# Mutating a nanobody against a single-stranded DNA-binding protein

The target is a single-stranded DNA-binding protein from Blautia.

Target sequence: MAKKYVYSCIDRANITGTVDAVEENTPFITDKFVNLIVYTSRKEPSTAKDRINVVVNKKLLGNITEGSCVKIAGAIQTKTVNGHLYIYIFAYDITEVEAGTAMDTDQLKFEGYLCKKPVLRKTPFSNRTVCDCVLAINDRGMSYYVPCICWSKNAKKMAQSAVGDKFYVSGRLQSREYVKNEKTYVINEVSVYHIDEFSFDSEDD

Starting nanobody, numbered sequentially along the chain: DVQLQASGGGSVQAGGSLRLSCVASQNIFSFLVLGWYRQVPGSQRERVALILGDNTHYAGSVEGRFTISRDNAKNSIYLQMNNLKPEDSAVYYCRADNSRSYWGQGTQVTVSS

Computed backbone of the complex, before any changes:
């Protein structure tokens, strides 16, 4: 009936994983929220785990704590604080699940606009074609700038796209660690499974 | 729904200038994408200039010659086109987009050599 959210991009995240830490006072949240560090396992044969920030209103936590296995429904968001981009899942719902009864999941589906010239390159070991890009998600006037990596045919398609082009994307939120000066740093990005480009010639809009 | 009215097109000699205007029927301050595209018959519509968030972007063929701007008080987007070339001849369409695309009706620019 009402035209709620008529001006918002699709932005949906479904995460299942294990809480490693509960953090307060991070730069990208207010005092109503906590940040959960959630690990999600990738699908076999990979043994990698992705480290994900999940922002949760304190009123939704219940008894969830370090070690809890959780199922999260939410949206991907980003925030720049003092020049540093923070990437997290904003949880709309979080429930505890029994350990060992559910497979970990990391699924994102969103609409976004290409907001920087994409960068086509080859990976150093496997010589795979990849394209780095940043997609902007618009949600009720707020913009979230999401770093993405596209592979193979998706990389070539993205590399030919122009700033302002709109995409529907599915993928996962992945993390990578690197060591610099004996400190470990974690960065997050969306690893893209599928993209569909919207046409500007649509008569329906 | 947002209506966009484009104007300012016309005929000009190569090397000349034109200023396109696009007026929106309602507030466009929060729109993520504001910009100008152009199309010649038989080709796809191509990006000319955009404001995306707080940043501007230009097609390589117009960079240094065209300037996009906005006036939030007038709900307007502008394209200043300098040093026009015959290959700039096209119908120019303005765009405003906040998760749904709105397009102006187009304004013809014709540059003679």
């Amino acid at each position: 009936m009402a035209k709620k959210y008529v001006y918002s991009c699709i932005d949906r995240a479904n995460i299942t994983g294990t809480v490693d830490a509960v953090e307060e006072n991070t730069p990208f949240i207010t005092d109503k929220f906590v940040n959960l560090i959630v690990y999600t396992s990738r699908k076999e044969p990979s043994t990698a785990k992705d480290r994900i920030n999940v922002v949760v209103n304190k009123k939704l936590l219940g008894n969830i704590t370090e070690g809890s296995c959780v199922k999260i429904a939410g949206a991907i968001q980003t925030k720049t604080v003092n020049g540093h981009l923070y990437i997290y899942i904003f949880a709309y719902d979080i429930t505890e699940v029994e350990a060992g009864t559910a497979m970990d999941t990391d699924q994102l589906k969103f609409e976004g606009y290409l907001c920087k010239k994409p960068v086509l390159r080859k990976t150093p070991f496997s010589n795979r074609t990849v394209c780095d890009c940043v997609l902007a998600i618009n949600d009720r006037g707020m913009s979230y700038y999401v770093p993405c990596i596209c592979w193979s045919k998706n990389a070539k398609k993205m590399a030919q796209s122009a700033v302002g082009d709109k995409f529907y994307v599915s993928g996962r939120l992945q993390s990578r660690e690197y060591v610099k000066n004996e400190k470990t740093y974690v960065i997050n990005e969306v690893s893209v499974y599928h993209i569909d480009e919207f046409s500007f010639d649509s008569e329906d809009d | 729904d947002v209506q966009l009215q484009a104007s300012g097109g016309g005929s000009v000699q190569a090397g000349g200038s034109l200023r396109l205007s696009c007026v929106a029927s309602q507030n466009i301050f929060s729109f993520l994408v504001l910009g100008w595209y152009r199309q010649v018959p038989g080709s796809q519509r191509e990006r000319v200039a955009l404001i995306l968030g707080d940043n501007t972007h230009y097609a390589g063929s117009v960079e240094g010659r065209f300037t996009i701007s906005r006036d939030n008080a007038k709900n307007s987007i502008y394209l200043q086109m300098n040093n026009l070339k015959p290959e700039d001849s096209a119908v120019y369409y303005c765009r405003a987009d906040n998760s749904r695309s709105y397009w102006g009706q187009g304004t013809q620019v014709t540059v003679s050599s």

Nothing here is measured in an assay: a model predicts every structure and every effect on binding.

## 1. Tyr102→Pro

Consider Tyr102→Pro, which replaces a CDR3 residue that grazes the target's Tyr7. Relative to the template (the best design so far, here the starting nanobody), predicted affinity is essentially unchanged.

The pose shifts, trading some contacts for others, and Pro102 has no steady partner. The tyrosine probably contributes little. The template stays.

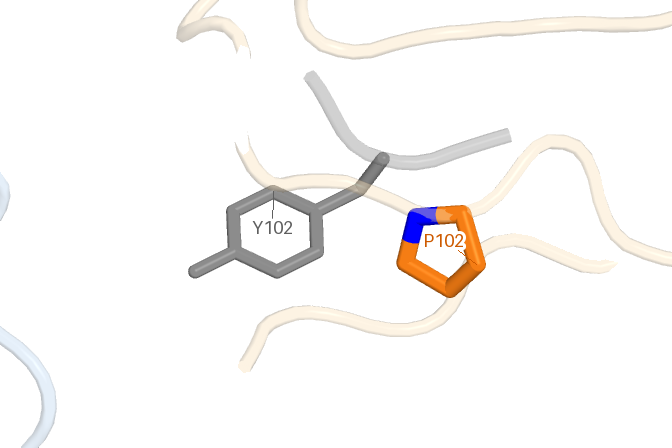
Tyr102→Pro, with the old side chain gray and the new one orange; target residues, blue in other close-ups, are too distant to appear. Throughout, dashed lines are the polar contacts of just the one model drawn; the description keeps to bonds found in a majority of the models.

## 2. Gly53→Tyr/Asn98→Trp/Ser101→Asn/Tyr102→Leu

In CDR3, Asn98 rests against target Tyr7, and its backbone hydrogen-bonds to target Asn138. The other three residues only skim the surface. Against the template, this mutant likely loses heavily on binding.

No reliable pose emerges. The new aromatic rings may crowd the interface, but no single mutation can be blamed.

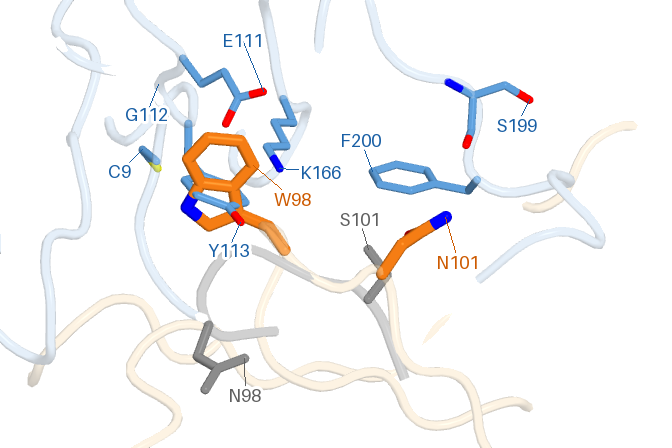
Asn98→Trp and Ser101→Asn, overlaid on the template's pose near target Cys9, Tyr113 and Phe200.

## 3. Val33→Ile/Asn98→Ser

Val33 in CDR1 leans on target Tyr113, while Asn98 meets target Tyr7 and Asn138. The double mutant shows better predicted binding and becomes the template.

Ile33 keeps Tyr113 and also reaches target Gly164. Ser98 sits against Asn138 and hydrogen-bonds to Tyr113 through its backbone. Either mutation could help by tightening the fit around that tyrosine.

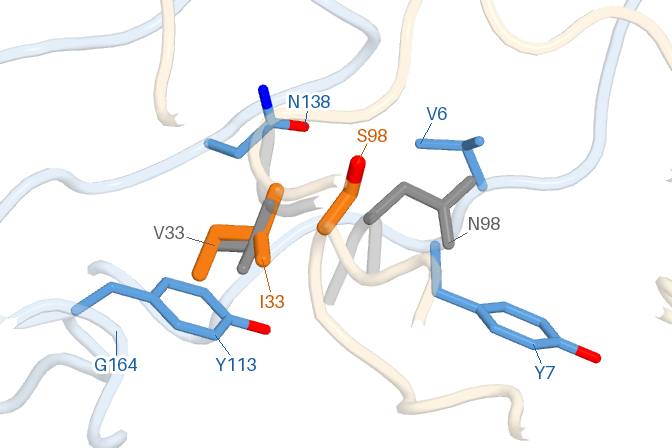
Val33→Ile and Asn98→Ser with target Tyr7, Tyr113, Asn138 and Gly164.

## 4. Leu52→Phe/Ser99→Asn

Leu52 in CDR2 touches target Cys115. Ser99 in CDR3 lies along target Tyr7, Ser8 and Cys9, and its backbone hydrogen-bonds to target Tyr113 and Lys166. The predicted outcome is a less stable complex.

Phe52 spreads over more surface, but the pose shifts, Asn99 loses the serine's hydrogen bonds, and binder Leu32 leaves Tyr113. Those losses probably outweigh the added packing.

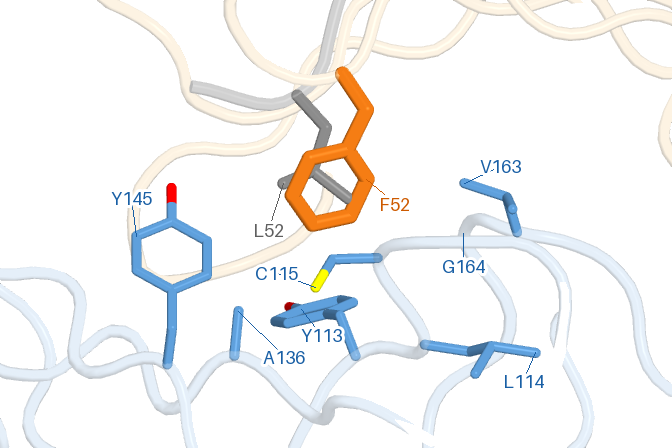
Leu52→Phe with target Tyr113, Leu114, Cys115 and Val163.

## 5. Asn27→Ser/Ser30→Gln/Phe31→Leu/Ser98→Gln

In CDR1, Asn27 and Ser30 only brush the target, and Phe31 has no steady contact. Ser98 engages target Tyr113 and Asn138. The predicted affinity of this mutant trails the template's by a wide margin.

The pose is too uncertain to explain why. Glutamine may fit poorly at position 98, or CDR1 may change shape.

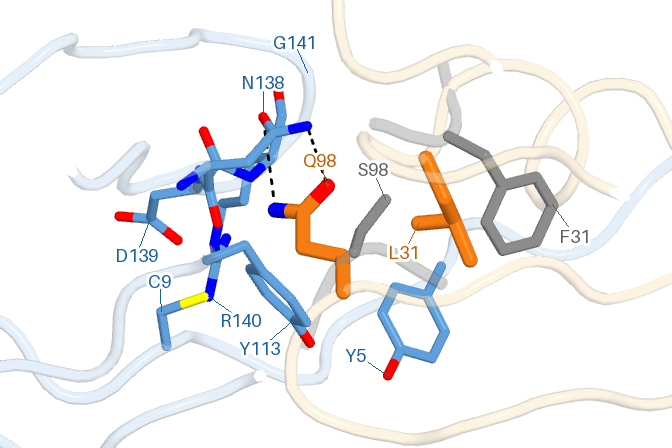
Phe31→Leu and Ser98→Gln near target Tyr5, Tyr113 and Asn138.

## 6. Leu52→Phe

Consider Leu52→Phe alone, enlarging the side chain that meets target Cys115. Relative to the template, computed affinity is lowered.

The ring covers target Tyr113, Leu114, Cys115, Ala136, Val163 and Gly164. Yet binder Ser99 loses its contact with target Cys9 and its backbone hydrogen bond to Tyr113. In this template, extra bulk in CDR2 seems to come at CDR3's expense.

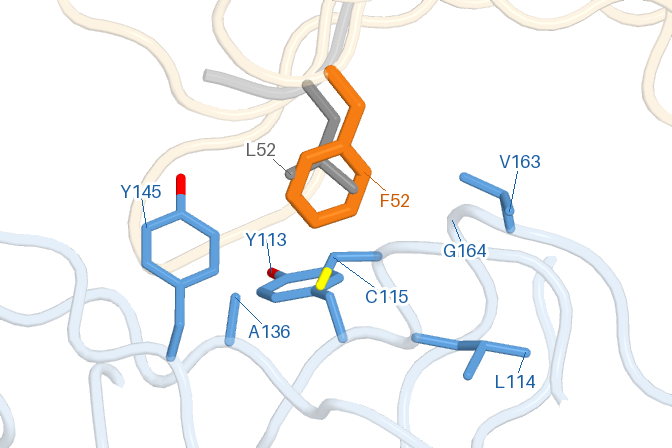
Leu52→Phe among target Tyr113, Cys115, Ala136 and Val163.

## 7. Leu32→Asp/Ile33→Thr/Ser98→Asn/Ser101→Thr

Leu32 and Ile33 both press on target Tyr113, Ser98 hydrogen-bonds to it, and Ser101 has no regular partner. Against the template, this mutant likely loses a great deal of binding.

It cannot be placed with confidence. A plausible cause is the swap of two hydrophobic CDR1 side chains for charged and polar ones, which are costly to bury against an aromatic ring.

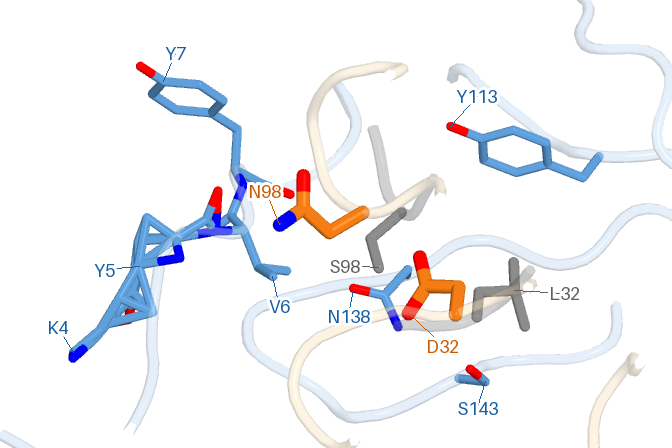
Leu32→Asp and Ser98→Asn, overlaid on the template's pose near target Tyr7, Tyr113 and Asn138.

## 8. Leu52→Phe/His57→Asp/Asp97→Glu/Ser98→Asn

In CDR2, Leu52 touches target Cys115 and His57 touches target Val163. In CDR3, Asp97 and Ser98 both hydrogen-bond to target Tyr113. The mutant shows better modelled binding, and all four mutations enter the template.

Glu97 keeps the Tyr113 bond and, being one carbon longer, reaches target Lys166 to form a salt bridge. Asp57 stays on Val163, while Phe52 covers its broad patch without touching that valine. Asn98 returns to target Tyr7, and Ser99 trades packing for a hydrogen bond to the backbone of target Asn138. Since Phe52 alone is unfavorable, its companions probably accommodate it or compensate for it.

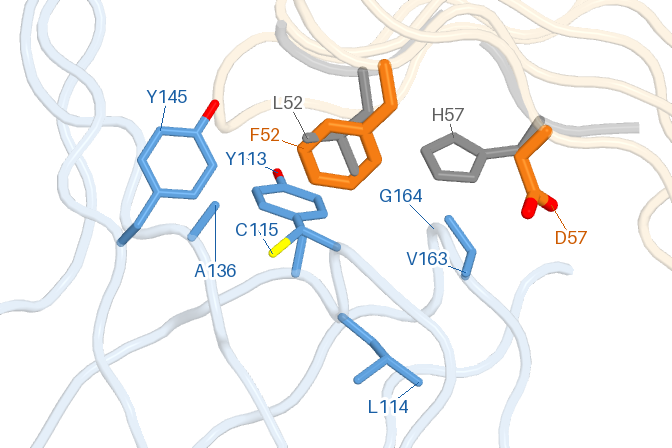
Leu52→Phe and His57→Asp with target Tyr113, Cys115 and Val163.

## 9. Arg100→Lys

Arg100 in CDR3 makes only glancing contact with target Tyr113. The predicted affinity conferred by lysine roughly equals that of the template, which is retained.

Lys100 is just as peripheral and keeps the positive charge. Elsewhere, CDR3 gains contacts with target Tyr7 and Asn138 while Glu97 loses its salt bridge, changes that may be minor or may cancel.

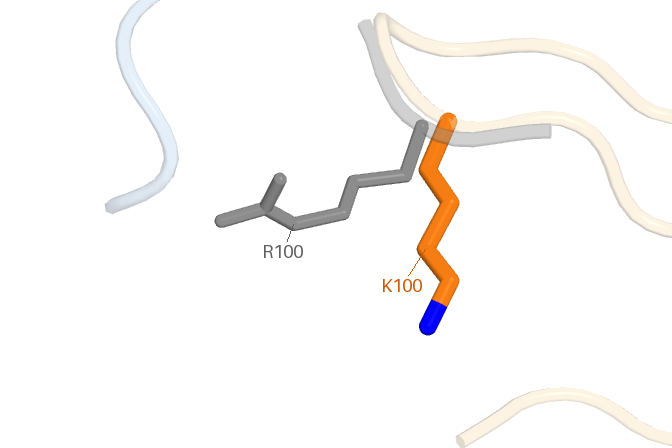
Arg100→Lys, with no target residue near enough to draw.

## 10. Leu32→Ile/Leu50→Val/Asn98→Met/Ser99→Arg

Leu32 contacts target Tyr113 and Asn138, Leu50 in CDR2 meets target Val163, and Asn98 meets target Tyr7. Ser99 hydrogen-bonds to target Tyr113, Asn138 and Lys166. The computed outcome is a strongly destabilized complex.

No dependable pose is found. Arginine may be too large for position 99, although altered packing at the other sites could also contribute.

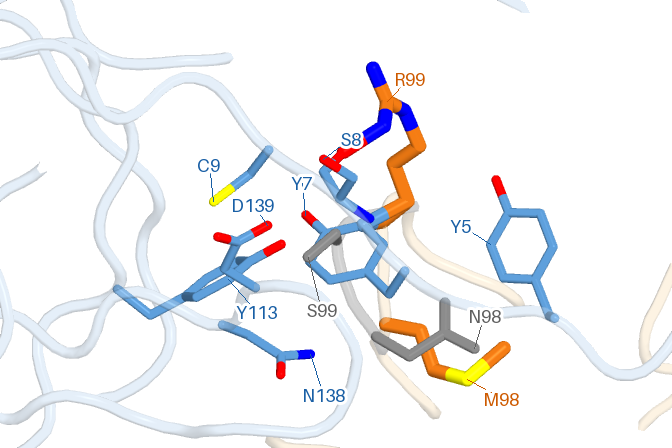
Asn98→Met and Ser99→Arg near target Tyr7, Tyr113 and Asn138.

## 11. Glu97→Asp

Consider Glu97→Asp, which shortens the side chain linking target Tyr113 and Lys166. Relative to the template, expected affinity is sharply lowered.

Asp97 still bonds to Tyr113 but makes no salt bridge. Binder Arg47, Phe52 and Ser99 also lose contacts with target Ala162, Gly164 and Tyr113, respectively. Mutant 9 drops the bridge without penalty, so glutamate's length probably matters for seating this whole interface, beyond pairing charges.

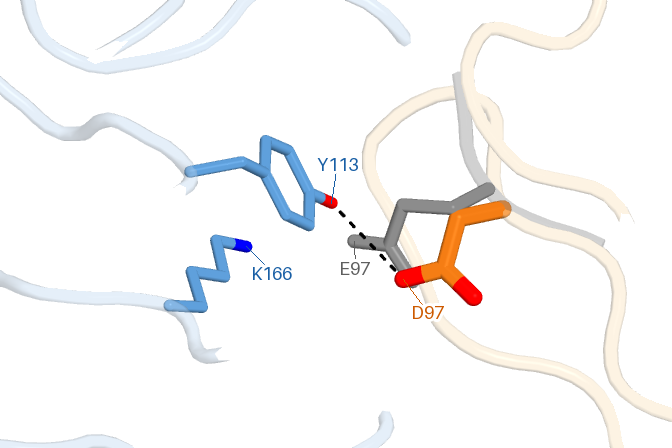
Glu97→Asp beside target Tyr113 and Lys166.

## 12. Arg95→Ile/Asn98→Leu

Arg95, at the base of CDR3, hydrogen-bonds to the backbone of target Gly164 and lies against target Phe200. Asn98 touches target Tyr7. Against the template, the pair likely loses badly on binding.

The pose is unresolved. Isoleucine's side chain cannot donate arginine's hydrogen bond, a possible cause, but neither mutation is tested alone.

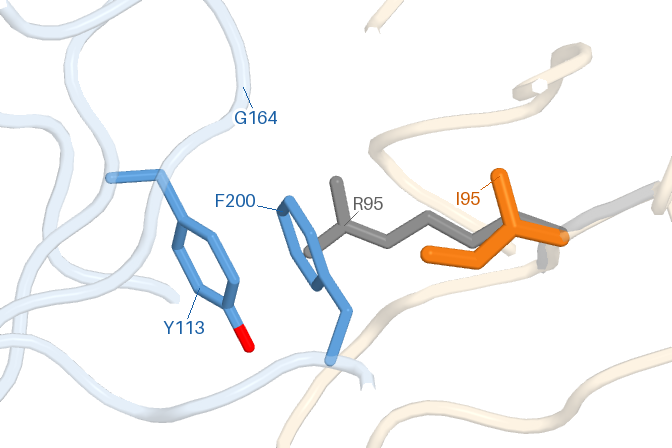
Arg95→Ile, overlaid on the template's pose near target Tyr113, Gly164 and Phe200.

## 13. Ser99→Arg

Ser99 bonds to target Tyr113 and Lys166 through its backbone and to target Asn138 through its hydroxyl. The arginine mutant shows far poorer predicted binding.

This mutation alone leaves no trustworthy pose, which could account for mutant 10. A long, positive side chain probably cannot fit where the loop runs so close to the target and its Lys166.

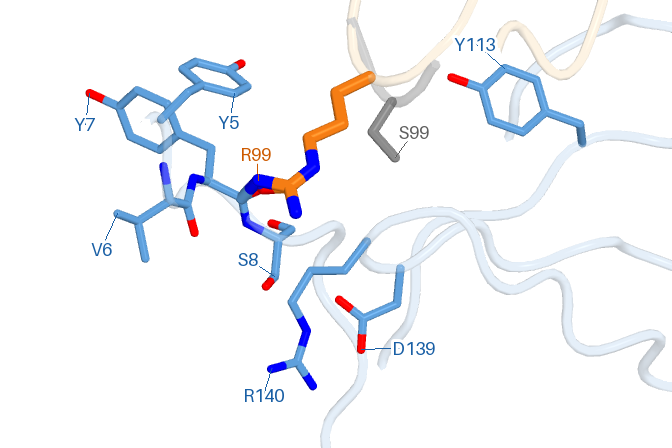
Ser99→Arg near target Tyr7, Tyr113, Asp139 and Arg140.

## 14. Phe52→Leu/Asp57→His/Glu97→Asp/Ser99→Arg

Phe52 covers the patch around target Cys115, Asp57 touches target Val163, and Glu97 and Ser99 both engage target Tyr113 and Lys166. The modelled affinity of this mutant falls far short of the template's.

Again no convincing pose appears. Restoring three starting residues does not rescue Arg99, suggesting that its problem is local.

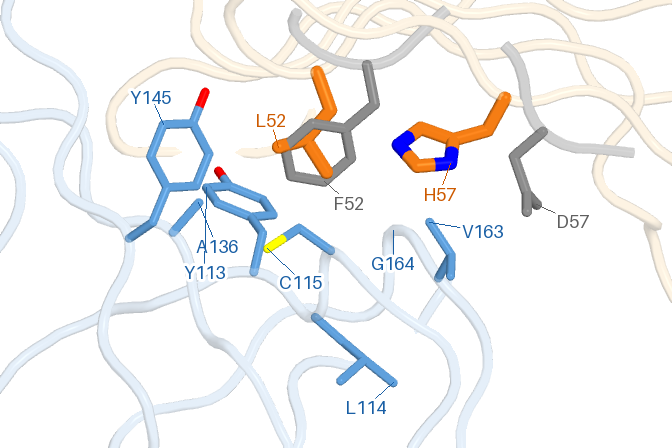
Phe52→Leu and Asp57→His with target Tyr113, Cys115 and Val163.

## 15. Ser99→Asn

Ser99's hydroxyl, which bonds to the backbone of target Asn138, gives way to an amide. The predicted outcome is a more stable complex, and the mutation is kept.

Asn99 preserves the serine's hydrogen bonds, nestles against Asn138 and adds a bond to the backbone of target Ser8, although Glu97's salt bridge disappears. The amide seems just long enough to link two stretches of target backbone. It makes no such bonds in mutant 4, so its value likely depends on the surrounding residues.

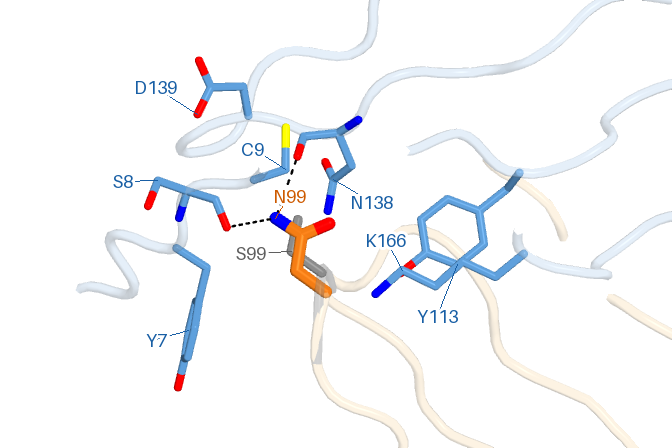
Ser99→Asn with target Ser8, Tyr113, Asn138 and Lys166.

## What this target wants

The best design is mutant 15, which carries Val33→Ile/Leu52→Phe/His57→Asp/Asp97→Glu/Ser99→Asn. Its interface is modelled with confidence, and its predicted binding is far better than the starting nanobody's.

Final sequence: DVQLQASGGGSVQAGGSLRLSCVASQNIFSFLILGWYRQVPGSQRERVALIFGDNTDYAGSVEGRFTISRDNAKNSIYLQMNNLKPEDSAVYYCRAENNRSYWGQGTQVTVSS

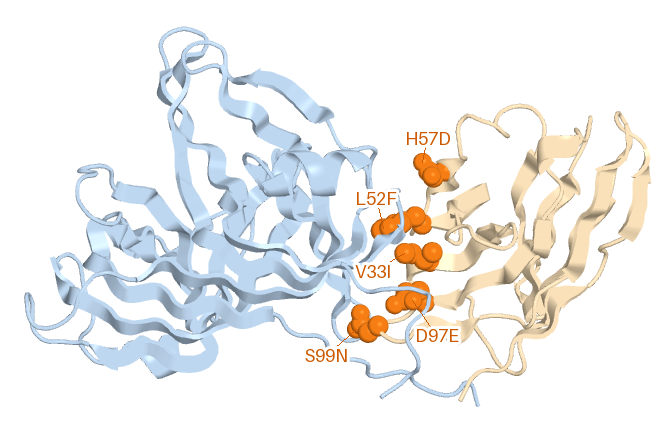
The final complex, with the target pale blue, the binder pale orange and side chains that differ from the start as orange spheres.

The predictions favor a binder that surrounds target Tyr113 with hydrophobic side chains: Leu32, Ile33 and Phe52, the last favored only alongside other mutations. Nearby, binder Arg47, Leu50 and Asp57 cover target Val163, while framework Tyr37 and Trp103 rest on target Phe200.

In CDR3, they favor polar side chains of well-matched length: Arg95 for the backbone of target Gly164, glutamate over aspartate at 97, and a compact, neutral asparagine at 99 between target Ser8 and Asn138. Positions 100 and 102 tolerate the single mutations tried.

The predictions argue most clearly against arginine at 99 and against shortening Glu97. Polar residues at 32 and 33, larger residues at 98 and removal of Arg95 also look risky, though that evidence comes only from combined mutations.